The site on this target, an integron gene cassette protein from Xanthomonadaceae, posed a mixed chemical problem. A binder had to meet a leucine-rich strand with exposed backbone, a helix bearing both greasy and acidic side chains, and the loops around them.

Target sequence: MIFPKLLSLSSSDLAPGHLPPDPKHCIVQVLAKIGPSCVSAGDDFSFAVATPSALAESKTFGWGRGTLVVDSFSWLQVEDAIDRLLAHASRPSWQEVAQALNHELLWEFDGYCPS

The starting binder was a nanobody of 124 residues: EVQLVESGGGLVRAGGSLRLSCAASLRTSGSDTYTMGWFRQDPGKEREFVAAIFRSGRLTSYPDSVKGRFTISKDNARNAVYLQMNNLKPEDTAVYYCAVSPFYSVLGEQFEYWGQGTQVTVSS

Computed backbone of the complex, before any changes:
Amino acid sequence: MIFPKLLSLSSSDLAPGHLPPDPKHCIVQVLAKIGPSCVSAGDDFSFAVATPSALAESKTFGWGRGTLVVDSFSWLQVEDAIDRLLAHASRPSWQEVAQALNHELLWEFDGYCPS
Amino acid sequence: EVQLVESGGGLVRAGGSLRLSCAASLRTSGSDTYTMGWFRQDPGKEREFVAAIFRSGRLTSYPDSVKGRFTISKDNARNAVYLQMNNLKPEDTAVYYCAVSPFYSVLGEQFEYWGQGTQVTVSS
């Protein structure tokens, strides 16, 4: 069994550790690096963290996969959501773990076909 | 700025236990520490990741070499992190460093503040 580990969380929208200007009205792009071991490179899994008001304003139409909906942005809420997801993602192989995570997050290698 | 002070190192026989402590002092209210961790290093070798704990205290990470033997924990009231080391082996001998990162990351290059280190020696 491979137990996935969080290696890092970051955002292209925020300086490290900062909050968005209005945590109650935002959409923040988040990158989680998750791997089979805490000392090796992991894979990138992306998602948006969004408030309902910002989603309504964005005029985006589409499926909701890859979006964590929160009342107010906080890094602790993001960490808690990842913790809950990882708790049920263990599989016999990394590919199976990554596919399980890809149900909620956007795996960087989704659709990759190794030769 | 963060000031880190380690304690709890020493000499122990194989199979024994030690508990390392690291007290962190925050110099400014604008500095956030999202990851606290322990690394170890023998002279002439690269630092090795040993344990990390994220801000919530619930997400922890360990390499296979110490998994099941070492436990990281934190005390938010004391602003401190601990490493409980059980079933110690001679290969655990190293200088152990407490470190903190302003990032949610276990990657060693993203740890910005480091303690002076405490020696752990495990005799056979």

All structures and binding effects here were inferred by computation, and none was observed in an experiment. Residues are numbered sequentially along each chain, without an antibody numbering scheme.

In the starting model, the binder's CDR3 loop paired with the target's strand at Leu7 and Leu9, CDR2 faced the helix around Glu79 and Asp83, and CDR1 reached Gly17. Each mutant was compared with the parent sequence, meaning the best design up to that point.

## Leu107 to tyrosine

The L107Y swap replaced a CDR3 leucine that had no steady contact with the target. Its predicted effect on affinity was beneficial. The tyrosine packed against the target's Leu7 and Lys33, probably because its longer, flat side chain reached surface that leucine could not. This mutant became the parent sequence.

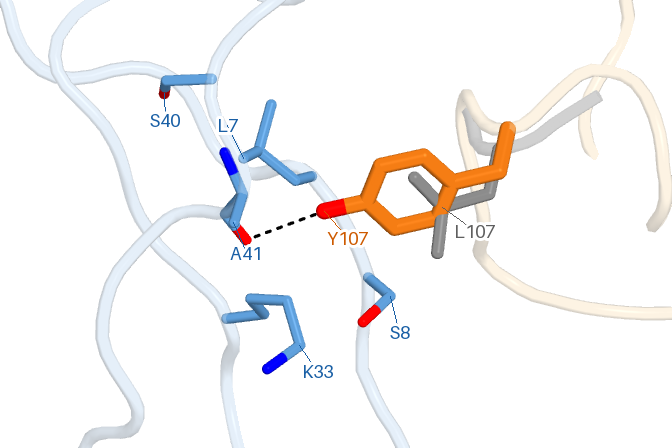
L107Y near the target's Leu7, Ser8 and Lys33, with the old side chain gray, the new one orange and target residues blue. Only one of the repeated predictions is pictured each time, with dashes for its possible hydrogen bonds; the text counts only contacts that most of the models share.

## Ser56 to glutamine

In CDR2, S56Q changed a serine that lay against the target's Glu79 and hydrogen-bonded to it through both backbone and side chain. Introducing it was predicted to lower binding sharply. The model could not place the mutant reliably. Glutamine can form hydrogen bonds too, but may have been too long for such close quarters.

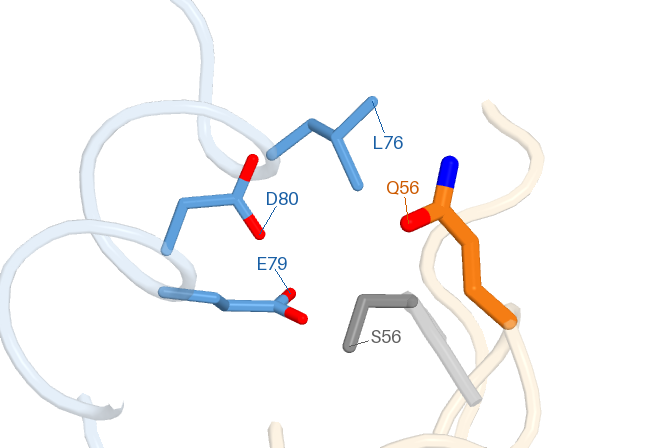
S56Q with the target's Leu76, Glu79 and Asp80.

## Phe54 to serine

F54S removed a CDR2 ring that rested on the target's Leu6. With this swap, the modelled binder held the target far less firmly. No dependable pose emerged. A small polar side chain presumably left that leucine uncovered, or failed to support the surrounding loop.

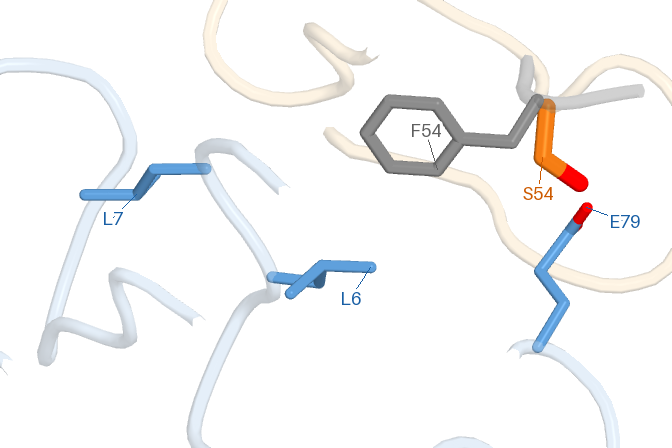
F54S laid onto the earlier design's pose, with the target's Leu6, Leu7 and Glu79.

## Ser105 to phenylalanine

S105F enlarged a CDR3 residue that only grazed the target's Leu7 and Ser8. By the model's reckoning, the mutant was a much weaker binder than the parent sequence. Its placement was uncertain. Position 105 lay between residues that paired with the target's backbone, and a bulky ring may have disrupted that pairing.

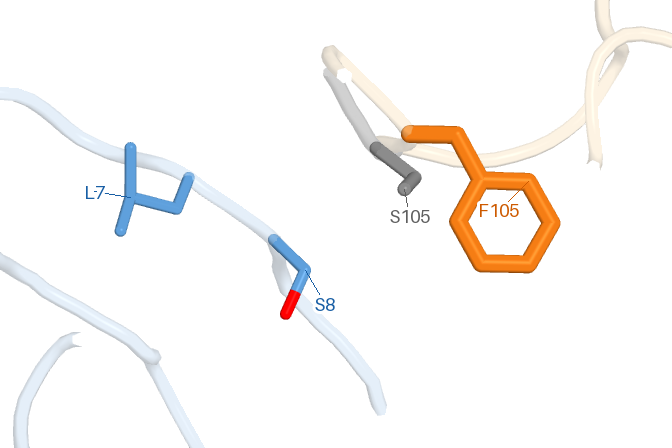
S105F laid onto the earlier design's pose, with the target's Leu7 and Ser8.

## Ser61 to glycine

S61G took the side chain from a CDR2 serine that brushed the target's Lys5 and Cys38. Swapped into the parent sequence, it impaired predicted binding. Glycine still skimmed Cys38, but the binder's Phe54 moved from Leu6 to Trp75 and Glu79, and its Arg58 lost a salt bridge to Asp83. Added backbone flexibility may have unsettled CDR2.

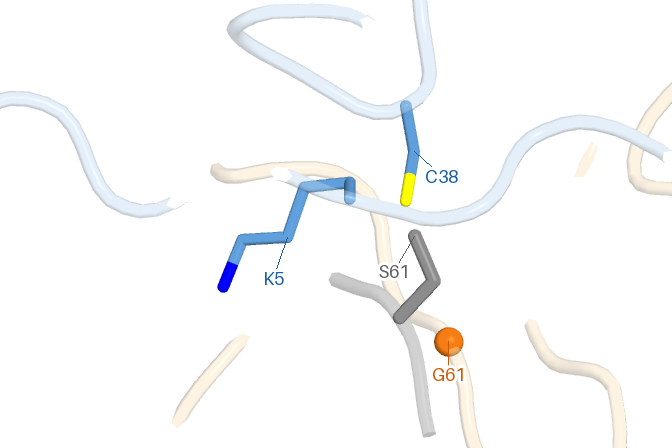
S61G with the target's Lys5 and Cys38.

## Tyr104 to phenylalanine

Y104F removed the hydroxyl from a CDR3 tyrosine that packed on the target's Leu9, Trp75 and Glu79, hydrogen-bonded to Glu79, and paired backbones with Leu9. The computed effect on affinity was detrimental. Phenylalanine kept the backbone bond but packed on Leu6 and Leu7 instead, while the binder's Ser56 lost part of its hold on Glu79. The hydroxyl probably helped fix the ring between strand and helix.

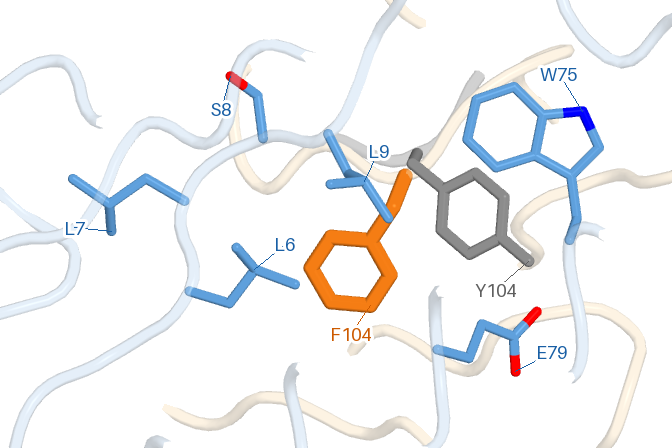
Y104F with the target's Leu6, Leu7, Leu9, Trp75 and Glu79.

## Tyr107 to serine

Y107S shortened the CDR3 side chain that lay on the target's Leu7 and Lys33. Introducing it was expected to reduce binding greatly. The model found no convincing arrangement for the complex. Serine retained a hydroxyl but probably lacked the reach and surface for that packing.

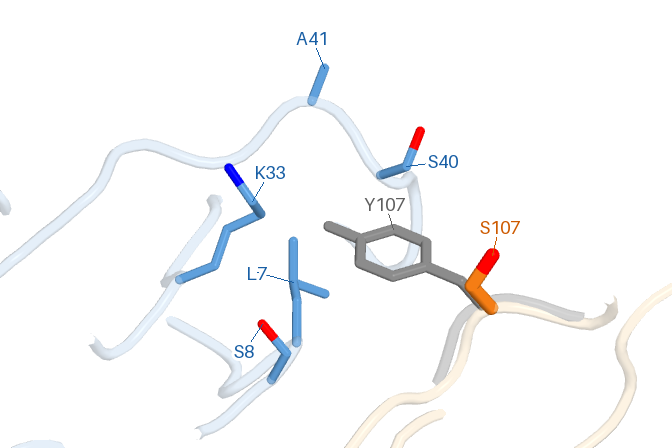
Y107S with the target's Leu7, Ser8 and Lys33.

## Leu59 to lysine

L59K put a positive charge in CDR2, where leucine had pressed against the target's Glu79 and Asp83. With it, the binder was predicted to hold the target more firmly. Lysine formed a salt bridge with Asp83, plausibly a better match for an acidic surface than a hydrocarbon.

The wider interface also adjusted. The binder's Pro102, Phe103 and Tyr104 gained packing on Pro16, Ser10 and Leu6, respectively, while Phe54 left Leu6 and Ser56 lost its hydrogen bonds to Glu79. The new parent sequence carried L59K/L107Y.

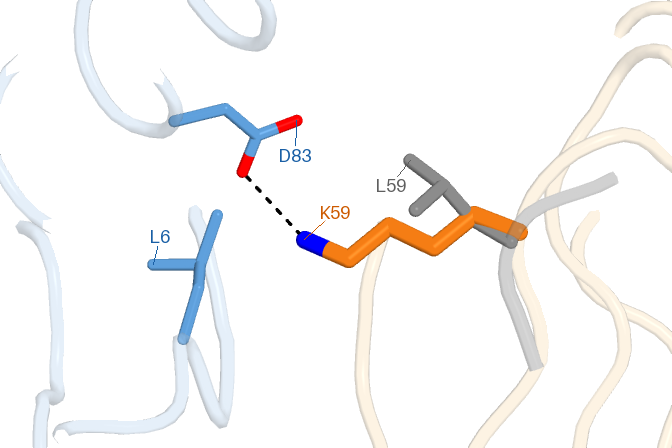
L59K with the target's Leu6 and Asp83, the old binder laid onto the new pose.

## Glu109 to lysine

E109K reversed the charge of a CDR3 residue with no lasting target contact. The model rated this mutant a weaker binder than the parent sequence. Lysine found no partner either, although the binder's Arg55 gained packing on Trp75. The contacts did not explain the decline.

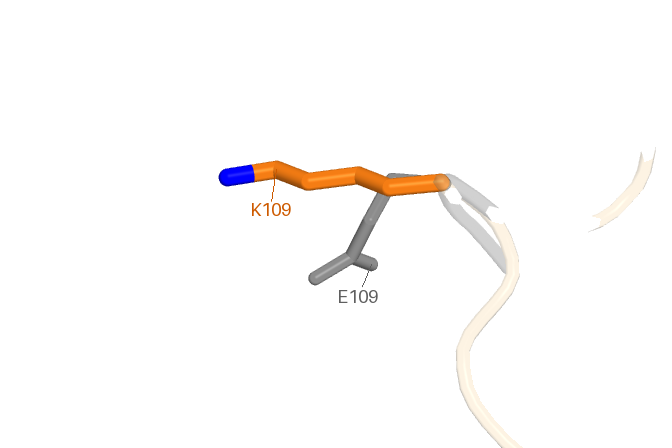
E109K, with no target residue close enough to be drawn.

## Tyr107 to glutamine

Y107Q replaced a ring that by now packed on the target's Leu7, Ser8 and Lys33 and hydrogen-bonded to the backbone of Ser40 and Ala41. In the parent sequence, this swap severely impaired computed binding. Glutamine hydrogen-bonded to Ser8 and still touched Lys33, but gave up Leu7 and the backbone bonds. The binder's Phe49 also left Cys38. A flexible amide apparently could not supply both the ring's surface and its reach.

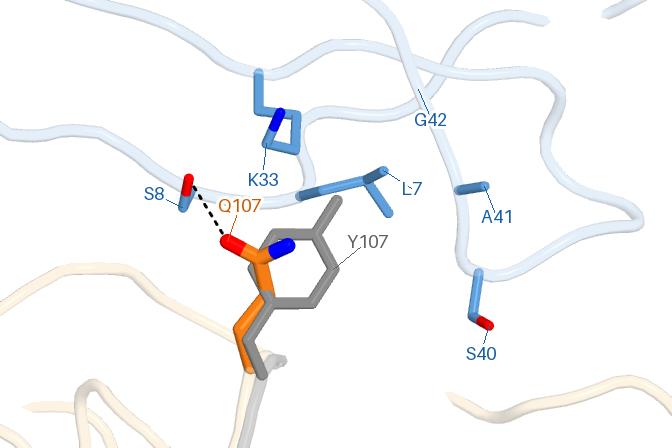
Y107Q with the target's Leu7, Ser8, Lys33, Ser40 and Ala41.

## Tyr104 to methionine

Y104M changed the CDR3 tyrosine that now lay against the target's Leu6, Ser8, Leu9 and Glu79, still pairing backbones with Leu9. The predicted effect on affinity was strongly detrimental. No trustworthy pose was obtained. Together with the milder loss for phenylalanine, this suggested that both ring and hydroxyl mattered, and that greasiness alone was insufficient.

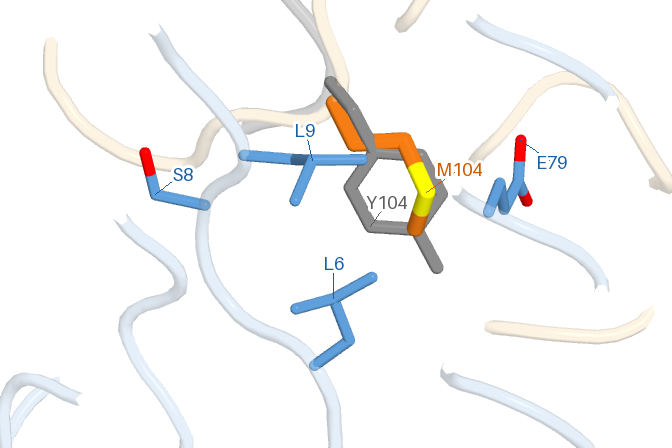
Y104M with the target's Leu6, Ser8, Leu9 and Glu79.

## Tyr107 to glutamate

Y107E put an acid in place of the tyrosine spanning the target's Leu7, Ser8 and Lys33 and the backbone at Ser40 and Ala41. Introducing it lowered predicted binding steeply. The mutant could not be positioned with confidence, despite the possibility of a salt bridge to Lys33. As with leucine, serine and glutamine, the likely shortfall was the absence of a long, hydroxyl-tipped ring.

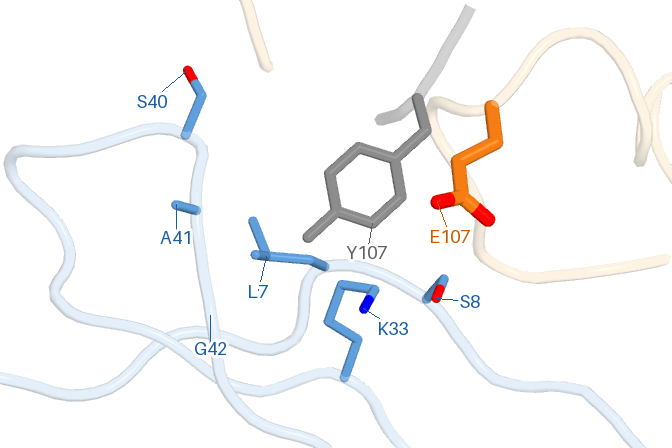
Y107E with the target's Leu7, Lys33, Ser40 and Ala41.

## Gln110 to histidine

Q110H altered a CDR3 residue in only glancing contact with the target's Ser8. With this swap, the modelled binder held on more firmly. Histidine made equally little contact, but the binder's Asp32 gained a backbone-to-backbone hydrogen bond with Gly17, and Tyr104 a hydrogen bond to the backbone of Leu6. The benefit may therefore have been indirect, through loop shape. Q110H joined L59K/L107Y in the parent sequence.

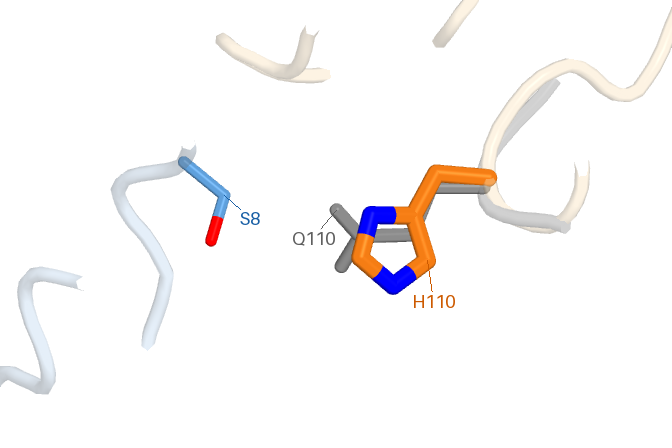
Q110H with the target's Ser8.

## Lys59 to valine

K59V removed the CDR2 charge that by this stage formed salt bridges with the target's Glu79 and Asp83. By the model's reckoning, the mutant bound far more weakly than the parent sequence. Valine scarcely reached either acid, and the binder's Pro63 lost its packing on Cys38. Like the earlier leucine, it offered no complementary charge, which probably explained much of the loss.

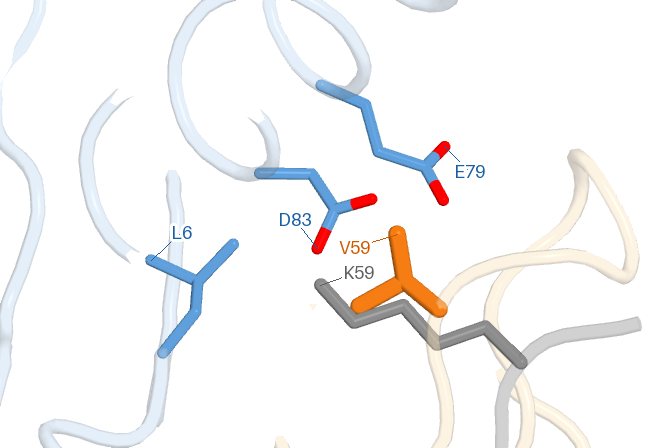
K59V with the target's Leu6, Glu79 and Asp83.

## Asp32 to leucine

D32L replaced a CDR1 aspartate that paired backbones with the target's Gly17, packed on Leu19 and Trp75, and hydrogen-bonded to the backbone of Trp75. Swapped into the parent sequence, it weakened predicted binding. Leucine made no steady contact. The binder's Tyr34 took over at Trp75, while Thr33 left that residue and Phe49 and Pro63 left Cys38. Despite the greasy neighbours, the position seemed to need aspartate's hydrogen bond to the backbone.

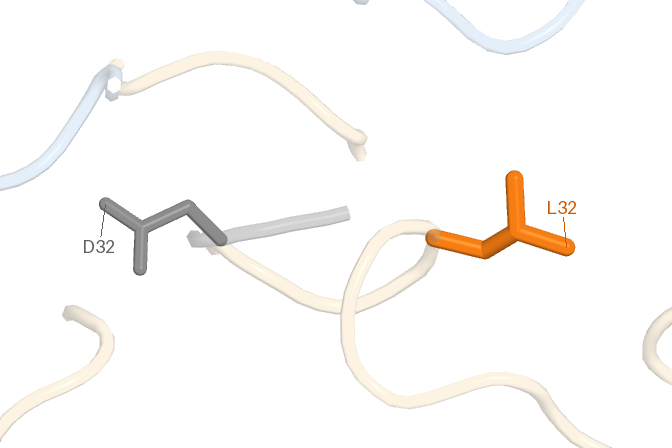
D32L with the old binder laid onto the new pose and no target residue close enough to be drawn.

## Gly30 to glutamine

G30Q added a side chain to a CDR1 glycine that lightly touched the target's Gly17, His18 and Leu19. The expected effect on affinity was heavily detrimental. Glutamine made no stable contact, and the binder's Asp32 lost its hydrogen bonds to Gly17 and Trp75 and its packing on Leu19. A new salt bridge from Arg55 to Glu79 did not compensate. Glycine may have permitted the loop shape that positioned Asp32.

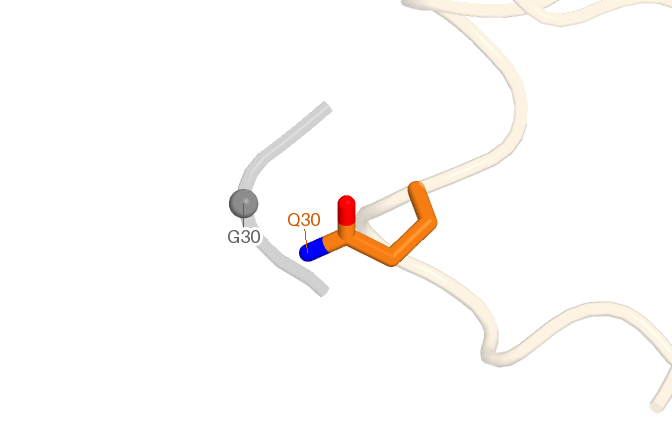
G30Q with the old binder laid onto the new pose and no target residue close enough to be drawn.

## Asp32 to asparagine

D32N kept the shape but removed the charge of the aspartate that engaged the target's Gly17, Leu19 and Trp75. Introducing it was predicted to lower binding. The pose shifted and asparagine held no steady contact. As with leucine, the binder's Tyr34 moved onto Trp75, and its Phe49 and Pro63 lost Cys38. The results suggested that the carboxylate itself mattered, perhaps as a stronger acceptor for the backbone at Trp75.

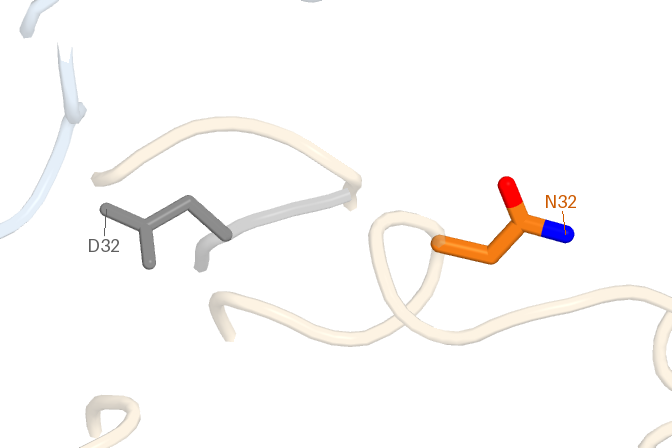
D32N with the old binder laid onto the new pose and no target residue close enough to be drawn.

## What the predictions favored

The best design carried L59K/L107Y/Q110H. It was predicted to bind far better than the start, with a confidently modelled interface.

Final sequence: EVQLVESGGGLVRAGGSLRLSCAASLRTSGSDTYTMGWFRQDPGKEREFVAAIFRSGRKTSYPDSVKGRFTISKDNARNAVYLQMNNLKPEDTAVYYCAVSPFYSVYGEHFEYWGQGTQVTVSS

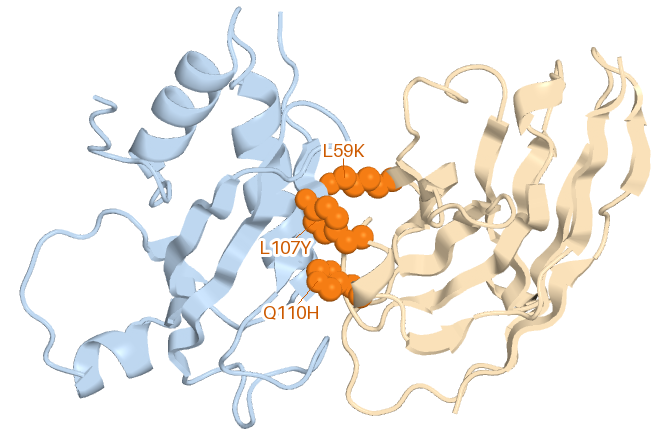
The whole final complex, with the target pale blue, the binder pale orange and the side chains that differ from the start as orange spheres.

The predictions favored a CDR3 that paired with the target's strand, through the backbones of the binder's Tyr104 and Val106 at Leu9 and Leu7. They preferred tyrosine at both 104 and 107, offering rings for packing and hydroxyls for hydrogen bonds. The target's acidic Glu79 and Asp83 were best met by lysine at 59, and its Gly17 and Trp75 by aspartate at 32, supported by glycine at 30. Histidine at 110 appeared to help indirectly.

The models disfavored replacing either tyrosine, putting a hydrocarbon at 59 or neutralizing 32. In the backgrounds tested, they also penalized extra bulk at 30, 56 and 105, trimming Phe54 or Ser61, and reversing the charge at 109, so even residues with little direct contact were not safe to change freely.